# Nanobody variants against a cyclic-phosphate processing Receiver domain

The target is Cyclic-phosphate processing Receiver domain-containing protein.

Target sequence: MGIYKLFLDDIREVSTVYPSLSNDDFIIVRNFEDFKQVIIEKGLPSFISFDNDLGLNPDGTLAPDGYTATKWLVYESGLDLKELKFKVHSANPVAKKQIESLLNNYIQFLNKS

Starting nanobody, numbered sequentially along the chain: EVQLVESGGGLVKPGGSLRLSCAASGFTFSDYIMAWFRQAPGKEREFVSAIDWLGITYYADSVKGRFTISRDNAKNSLYLQMNSLRAEDTAVYYCAARWRSSEDPHYPYWGQGTLVTVSS

Here is the predicted structure of the unmutated complex.
């Protein structure tokens, strides 16, 4: 587990979501590819704050979202998520539940083993 | 049935302006990402601009500062204000729509297009 925190959001600064914190407390990634790259290079962060809506690709198509990043983390990363802490700062209640359920269910499974 | 109908195309001199409209029906307009694409003769269709359900706007680099996208959810209408037009803007302009989330990143709904010609 790394000694860093990760903030996944295509637009916002950390203090917009967490008024008592600043960008200096986090590594900020603006899209799914950078999310993957940072975790591959530095290992699993101690904390992730997820947005879901990550905007559009340069060609106008929908960019991979925070739920896609969550699926990668659970199904493809190969990382031990047992001690991961996270929050979902998305205003999208469906996506928030999808991300929370996937991570909570998987972490609960790991802790029962 | 989803329908998207573009209008407002025409012939304009370089440096001129045009305003495109797209009338939409058959879906809850306010929940969709709306976009403009264009296709010049012999070229692939390319992204021009989009506006999402929250009103956040996106522009291709080639049109930033010259084109302005807007939507009127009460009228189910999408607009593209095109200023400082150049010959390279000559194309058929298409309205496109997609639901705000999906695993498929592409736009499933398209209009028939409206021709914009920028010529001396």
């Amino acid at each position: 587990m790394g000694i860093y925190k990760l903030f996944l959001d295509d637009i916002r600064e950390v203090s917009t979501v967490y008024p008592s914190l600043s960008n200096d407390d986090f590594i900020i990634v603006r899209n799914f590819e950078d999310f993957k790259q940072v975790i591959i290079e530095k290992g699993l962060p101690s904390f992730i704050s997820f947005d879901n809506d990550l905007g559009l690709n340069p060609d106008g198509t929908l960019a991979p979202d925070g739920y896609t990043a969550t699926k990668w983390l659970v199904y493809e990363s190969g990382l031990d998520l047992k001690e991961l802490k996270f929050k979902v700062h998305s205003a999208n209640p469906v996506a928030k539940k999808q991300i929370e359920s996937l991570l909570n269910n998987y972490i609960q499974f790991l802790n029962k083993s | 049935e989803v329908q998207l109908v573009e209008s407002g195309g025409g012939l304009v001199k370089p440096g001129g302006s045009l305003r495109l409209s797209c009338a939409a029906s058959g879906f809850t307009f306010s929940d969709y990402i709306m976009a403009w694409f264009r296709q010049a003769p012999g070229k692939e269709r390319e992204f021009v601009s989009a506006i999402d359900w929250l009103g956040i706007t996106y522009y291709a680099d080639s049109v930033k500062g010259r084109f302005t996208i807007s939507r009127d959810n009460a009228k189910n209408s999408l607009y593209l204000q095109m200023n400082s037009l150049r010959a390279e803007d000559t194309a058929v302009y298409y309205c496109a729509a997609r639901w705000r989330s999906s695993e498929d990143p592409h736009y499933p709904y398209w209009g028939q297009g409206t021709l914009v010609t920028v010529s001396s």

All structures and binding outcomes here are computed predictions, and none has been checked by experiment.

## Step 1: S101N

Predicted affinity (S101N): a large decline from the running best, here the starting design. Ser101, in the binder's CDR3, only grazes target Leu62. The asparagine variant cannot be placed reliably on the target, so its contacts offer no explanation.

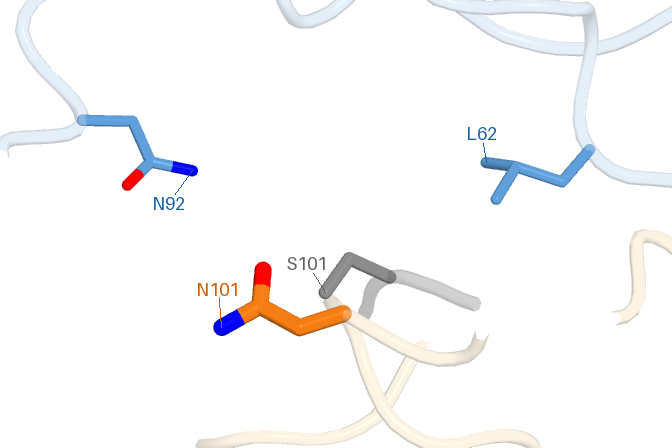
S101N laid onto the earlier pose near target Leu62 and Asn92, with the old side chain gray, the new one orange and target residues blue. Only one of the repeated predictions is pictured each time, with dashes for its possible hydrogen bonds; a bond that most other predictions lack is treated as absent in the text.

## Step 2: W53L/Y107D

With W53L/Y107D in place, predicted binding falls sharply. In the running best, CDR2 Trp53 rests against target Asp53, while CDR3 Tyr107 lies against target Gly60 and hydrogen-bonds to its backbone. The variant has no dependable pose. Losing either ring could be responsible, as could adding a carboxylate near an acidic target loop.

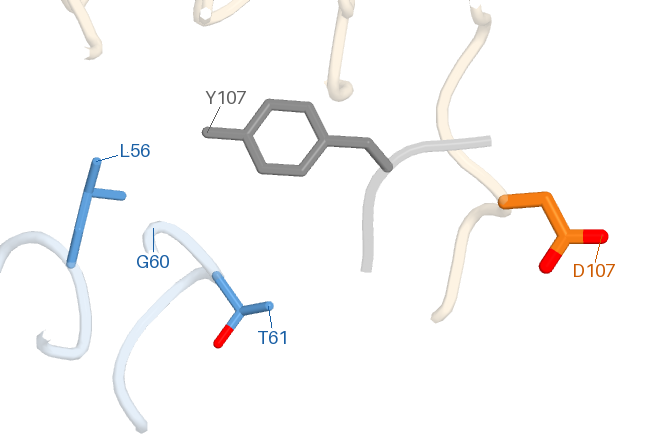
Y107D laid onto the earlier pose, with target Leu56, Gly60 and Thr61.

## Step 3: L54R/S101N

Per the model, L54R/S101N probably enhances recognition of the target, and both mutations carry forward. CDR2 Leu54 has no steady partner, whereas Arg54 forms a salt bridge with target Asp10 and a hydrogen bond to the backbone of target Asp53. Binder Asn101 hydrogen-bonds to target Asn92, and binder Arg100 gains a salt bridge with target Asp53.

Only L54R separates this variant from that of step 1, so the arginine accounts for the turnaround, plausibly by complementing the acidic patch. Whether Asn101 helps alongside it is untested.

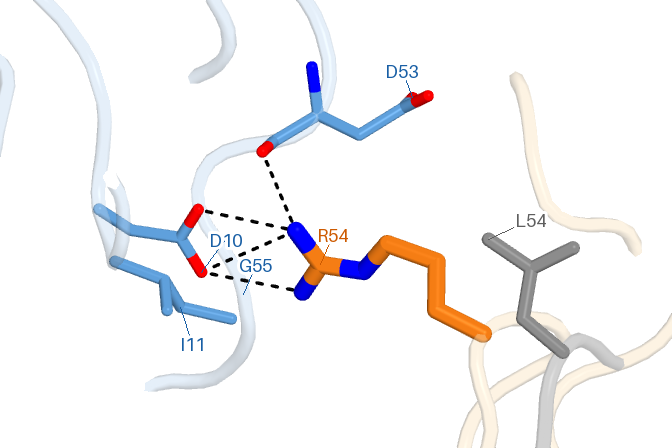
L54R with target Asp10, Ile11, Asp53 and Gly55.

## Step 4: I33W

Versus the running best, I33W is predicted to bind worse. CDR1 Ile33 sits against target Leu56, and tryptophan reaches target Leu62 as well. Binder Phe47 and Trp53 also gain contacts, but the salt bridges from binder Arg54, Arg100 and Glu103 disappear. The bulky ring seems to shift the interface at the expense of its charge pairs.

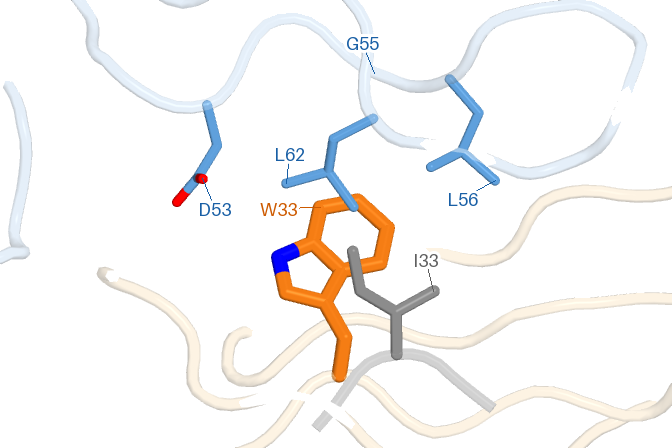
I33W with target Asp53, Gly55, Leu56 and Leu62.

## Step 5: Y58L/R98K

Predicted affinity (Y58L/R98K): a steep decline from the running best. Beforehand, CDR2 Tyr58 covers target Gly55 and Leu56, and CDR3 Arg98 leans on target Leu62. Afterwards the model finds no convincing arrangement. Both replacements are smaller and may cover the loop less well, but their effects cannot be separated here.

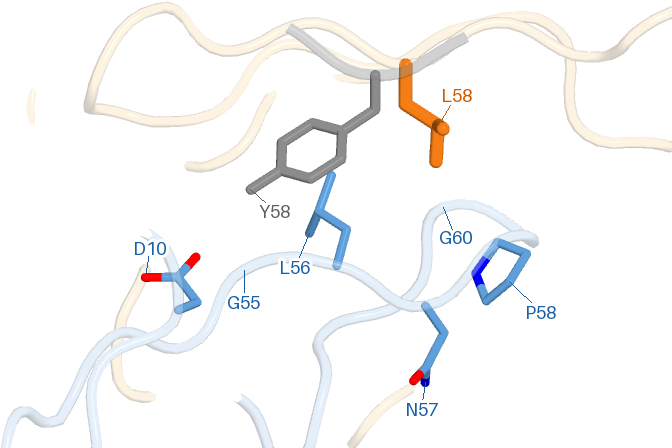
Y58L with target Gly55, Leu56, Pro58 and nearby residues.

## Step 6: E103W

With E103W in place, modelled binding falls a long way. CDR3 Glu103 forms a salt bridge with target Lys71, and the tryptophan variant lacks a reliable pose. A large neutral ring cannot supply that charge pairing and may also be hard to accommodate.

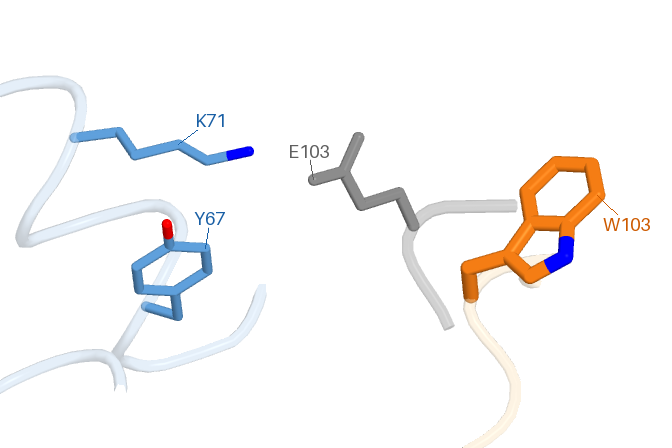
E103W with target Tyr67 and Lys71.

## Step 7: W53T

Per the model, W53T probably improves recognition, and it joins the running best. Binder Trp53 presses against target Asp53, which the threonine only brushes, and binder Arg100 loses its salt bridge to that same aspartate. These losses do not explain a gain. One possibility is that a small polar side chain suits the charged surroundings better than an indole does.

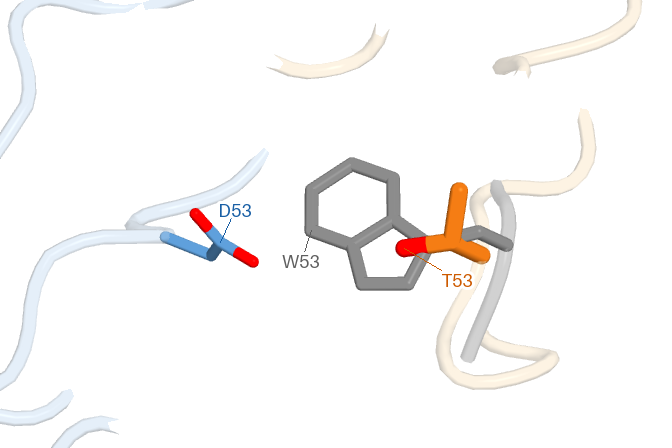
W53T with target Asp53.

## Step 8: E103Y

Versus the running best, E103Y is expected to bind far worse. Binder Glu103 now has only marginal contact with target Lys71, and tyrosine finds no steady partner. So small a contact change hardly explains the drop. Taken with E103W, it suggests that this position favors a negative charge, tolerates aromatic bulk poorly, or both.

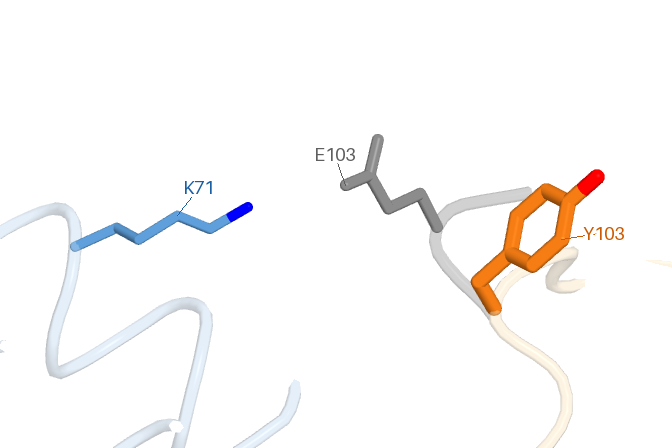
E103Y with target Lys71.

## Step 9: P105D

Predicted affinity (P105D): a large drop from the running best. CDR3 Pro105 nestles against target Leu62, and their backbones share a hydrogen bond. The aspartate variant has no trustworthy placement. Proline probably holds the loop in shape for that bond, whereas aspartate is more flexible and puts a charge beside a hydrophobic side chain.

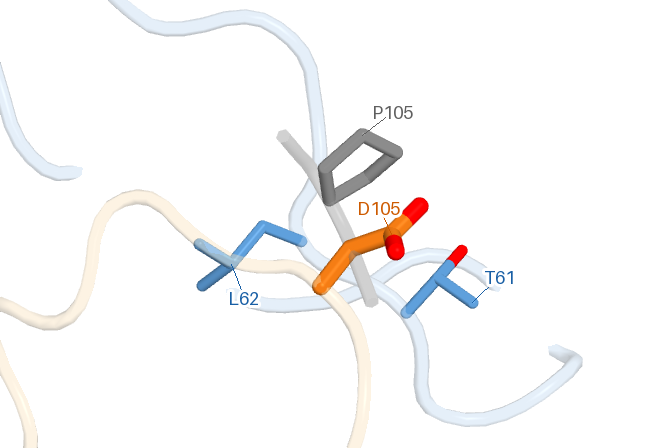
P105D with target Thr61 and Leu62.

## Step 10: R54Y

With R54Y in place, computed binding falls steeply. Binder Arg54 pairs with target Asp10 and lies along target Asp53, hydrogen-bonding to its backbone. With tyrosine the complex becomes uncertain. Tyrosine offers size and a hydroxyl but no positive charge, which is likely what this acidic patch needs.

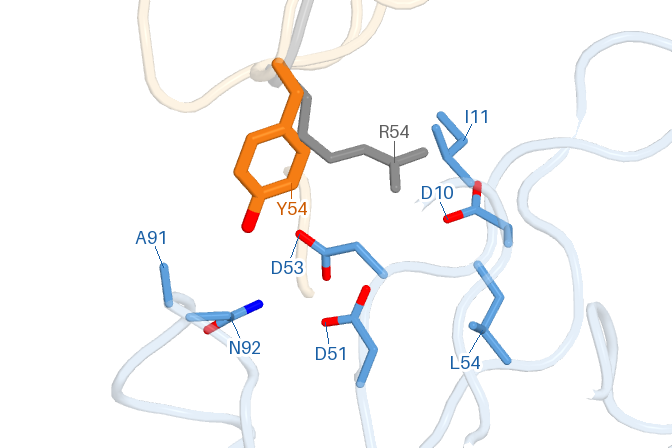
R54Y laid onto the earlier pose, with target Asp10, Asp51, Asp53 and nearby residues.

## Step 11: T53F/N101F

Per the model, T53F/N101F probably impairs recognition severely. Binder Phe53 makes fuller contact with target Asp53 than threonine does, while binder Arg54 stops lying against that residue. Binder Phe101 touches target Asn92 but cannot keep the asparagine's hydrogen bond. Each mutation sets a nonpolar ring against a polar partner, so either could contribute.

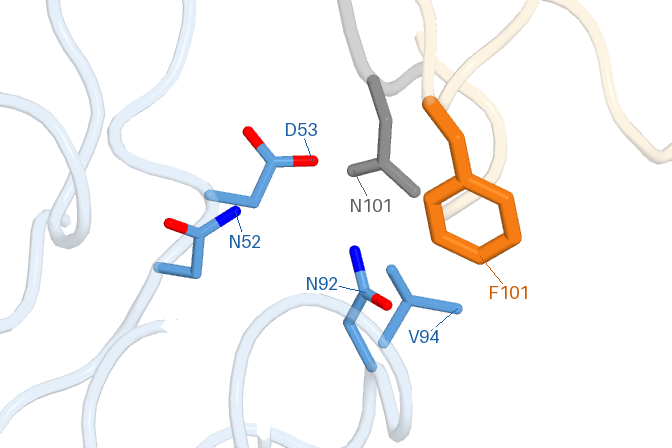
N101F with target Asn52, Asp53, Asn92 and Val94.

## Step 12: R54G/S102G

Versus the running best, R54G/S102G binds worse in the model. Binder Gly54 retains none of the arginine's contacts with target Asp10 and Asp53. In CDR3, Ser102 skims target Leu62, and Gly102 skims both that residue and target Asp65. Given step 10, losing the arginine is the likelier cause, though added flexibility in CDR3 may also matter.

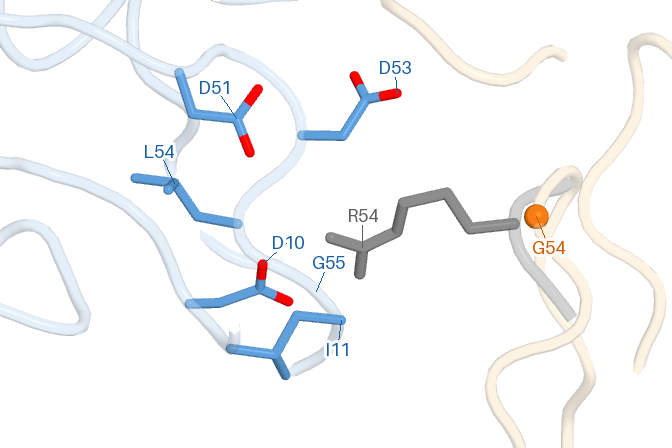
R54G with target Asp10, Asp51, Asp53 and nearby residues.

## Step 13: Y58L

Predicted affinity (Y58L): a decline from the running best. Binder Tyr58 spans target Gly55 and Leu56, whereas leucine meets target Leu56 and Pro58. Glycine leaves the target's backbone exposed, and a flat ring probably covers it better than a branched side chain. The drop is milder than in step 5, but the backgrounds differ, so this does not isolate R98K.

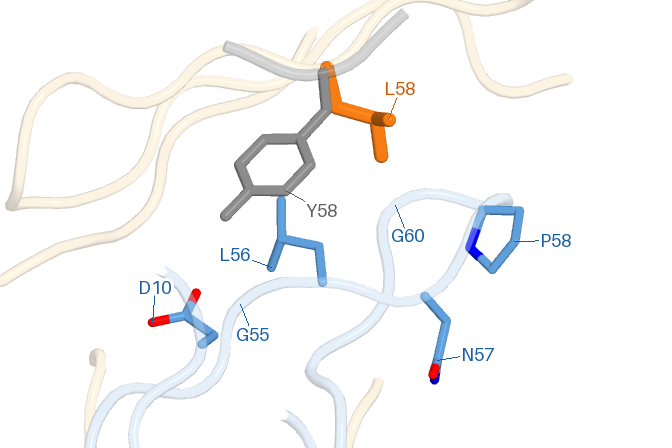
Y58L with target Gly55, Leu56, Asn57 and Pro58 among the residues drawn.

## Step 14: Y58F

With Y58F in place, predicted binding stays about level, and the running best keeps tyrosine. Phenylalanine preserves the contacts with target Gly55 and Leu56, and binder His106 settles against target Thr61. The hydroxyl appears dispensable, which points to the ring as the useful part of binder Tyr58.

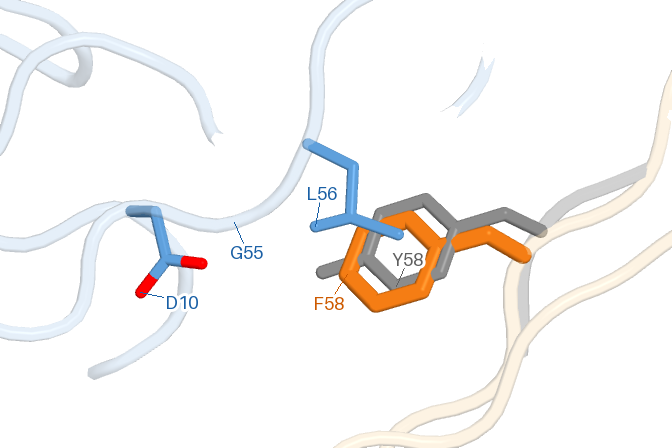
Y58F with target Asp10, Gly55 and Leu56.

## Step 15: I33L

Per the model, I33L probably leaves recognition intact, and it is not carried forward. Leucine meets target Leu56 as isoleucine does, and binder His106 again gains contact with target Thr61. Set beside I33W, this suggests that moderate size matters more here than where the side chain branches.

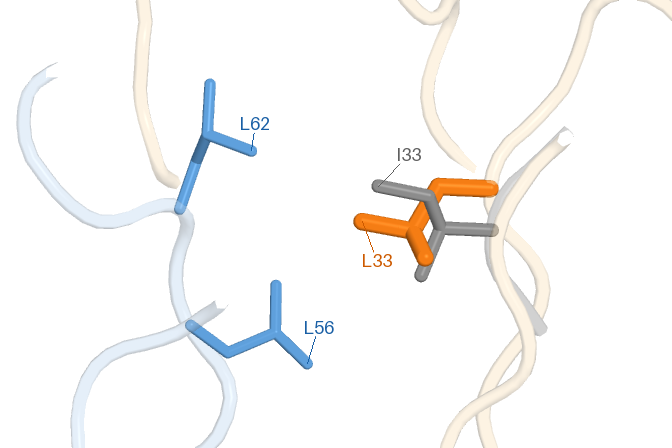
I33L with target Leu56 and Leu62.

## Step 16: H106L

Versus the running best, H106L is predicted to bind less well. CDR3 His106 has only glancing contact with target Thr61, and so does the leucine. The contacts do not explain the decline.

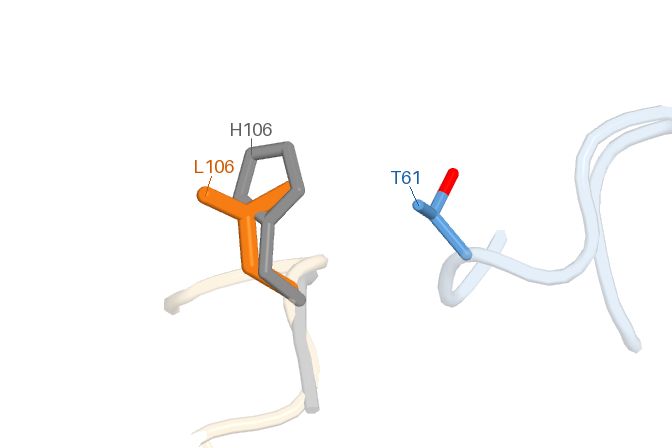
H106L with target Thr61.

## Step 17: Y58V

Predicted affinity (Y58V): a drop from the running best. Like leucine, valine keeps target Leu56 but trades target Gly55 for Pro58. Binder Phe47, in the framework, also reaches that proline. Both aliphatic replacements thus give up the glycine contact and fare worse, supporting the inference that a ring fits best.

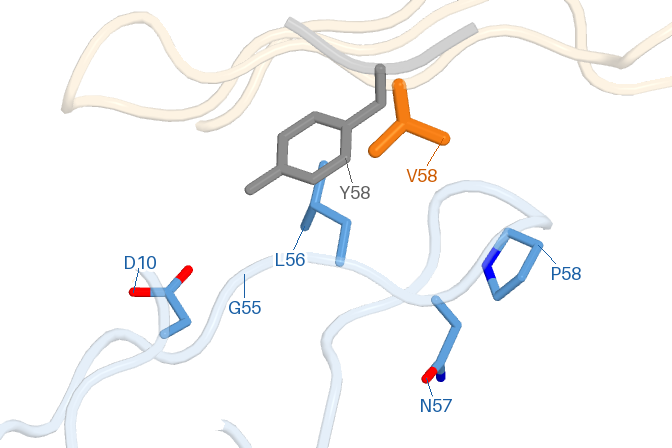
Y58V with target Gly55, Leu56, Pro58 and nearby residues.

## Step 18: R98M

With R98M in place, predicted binding rises, and the variant becomes the running best. Binder Arg98 and Met98 both lie against target Leu62, so no new partner accounts for the gain. Methionine is similarly long and flexible but uncharged, which plausibly makes it a better neighbor for leucine.

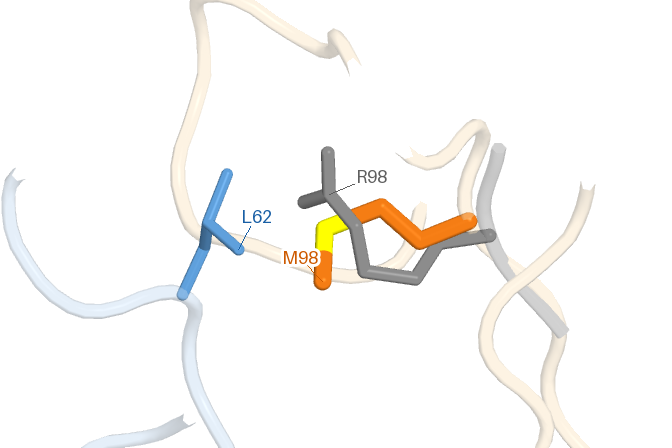
R98M with target Leu62.

## Step 19: T53Y

Per the model, T53Y probably impairs recognition. Tyrosine rests against target Asp53 and hydrogen-bonds to it, where threonine hardly reaches. However, close contact is lost between binder Arg54 and target Asp53, binder Arg100 and target Asn92, and binder Asn101 and target Val94. A ring here seems to cost its neighbors more than it contributes, in keeping with W53T.

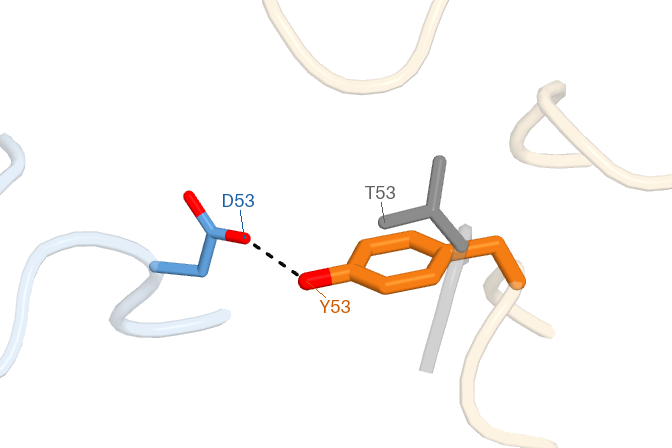
T53Y with target Asp53.

## The best variant: W53T/L54R/R98M/S101N

The top-ranked design carries the mutations from steps 3, 7 and 18. It has a confidently modelled interface and is predicted to bind far better than the start.

Final sequence: EVQLVESGGGLVKPGGSLRLSCAASGFTFSDYIMAWFRQAPGKEREFVSAIDTRGITYYADSVKGRFTISRDNAKNSLYLQMNSLRAEDTAVYYCAAMWRNSEDPHYPYWGQGTLVTVSS

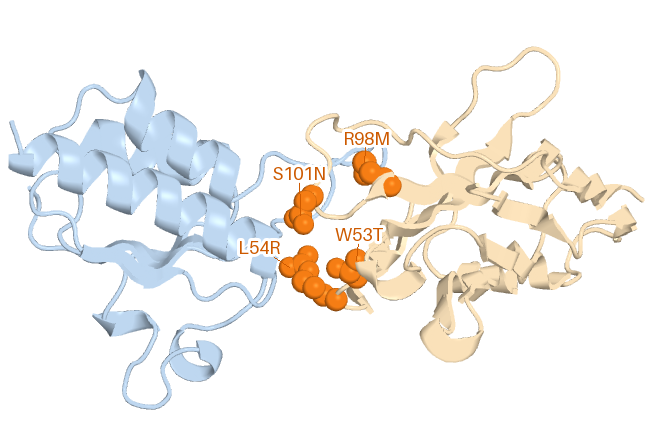
The whole final complex, with the target pale blue, the binder pale orange and the side chains that differ from the start as orange spheres.

## What this target wants from a binder

At the acidic loops around target Asp10 and Asp53, the predictions favor positive charge. Binder Arg54 has the strongest support, and binder Arg100 also forms a salt bridge with target Asp53 in the final model. Beside them, a small threonine is favored at binder position 53. Binder Asn101 hydrogen-bonds to target Asn92 and contacts target Val94, though it fares well only in designs that also have Arg54.

Along the target loop from Gly55 to Leu62, the predictions favor well-fitted nonpolar side chains and hydrogen bonds to backbone. On the binder, that means isoleucine or leucine at 33, tyrosine or phenylalanine at 58, methionine at 98 and proline at 105. Binder Phe47 and Tyr107 cover the area around target Gly60, although neither is tested alone.

The predictions disfavor tryptophan at binder position 33, aromatic rings at 53 or 103, leucine or valine at 58, aspartate at 105 and the loss of Arg54. Binder Glu103 and His106 are best kept despite their light contacts. Extra contact from a bigger side chain is not favored when it displaces the interactions around it.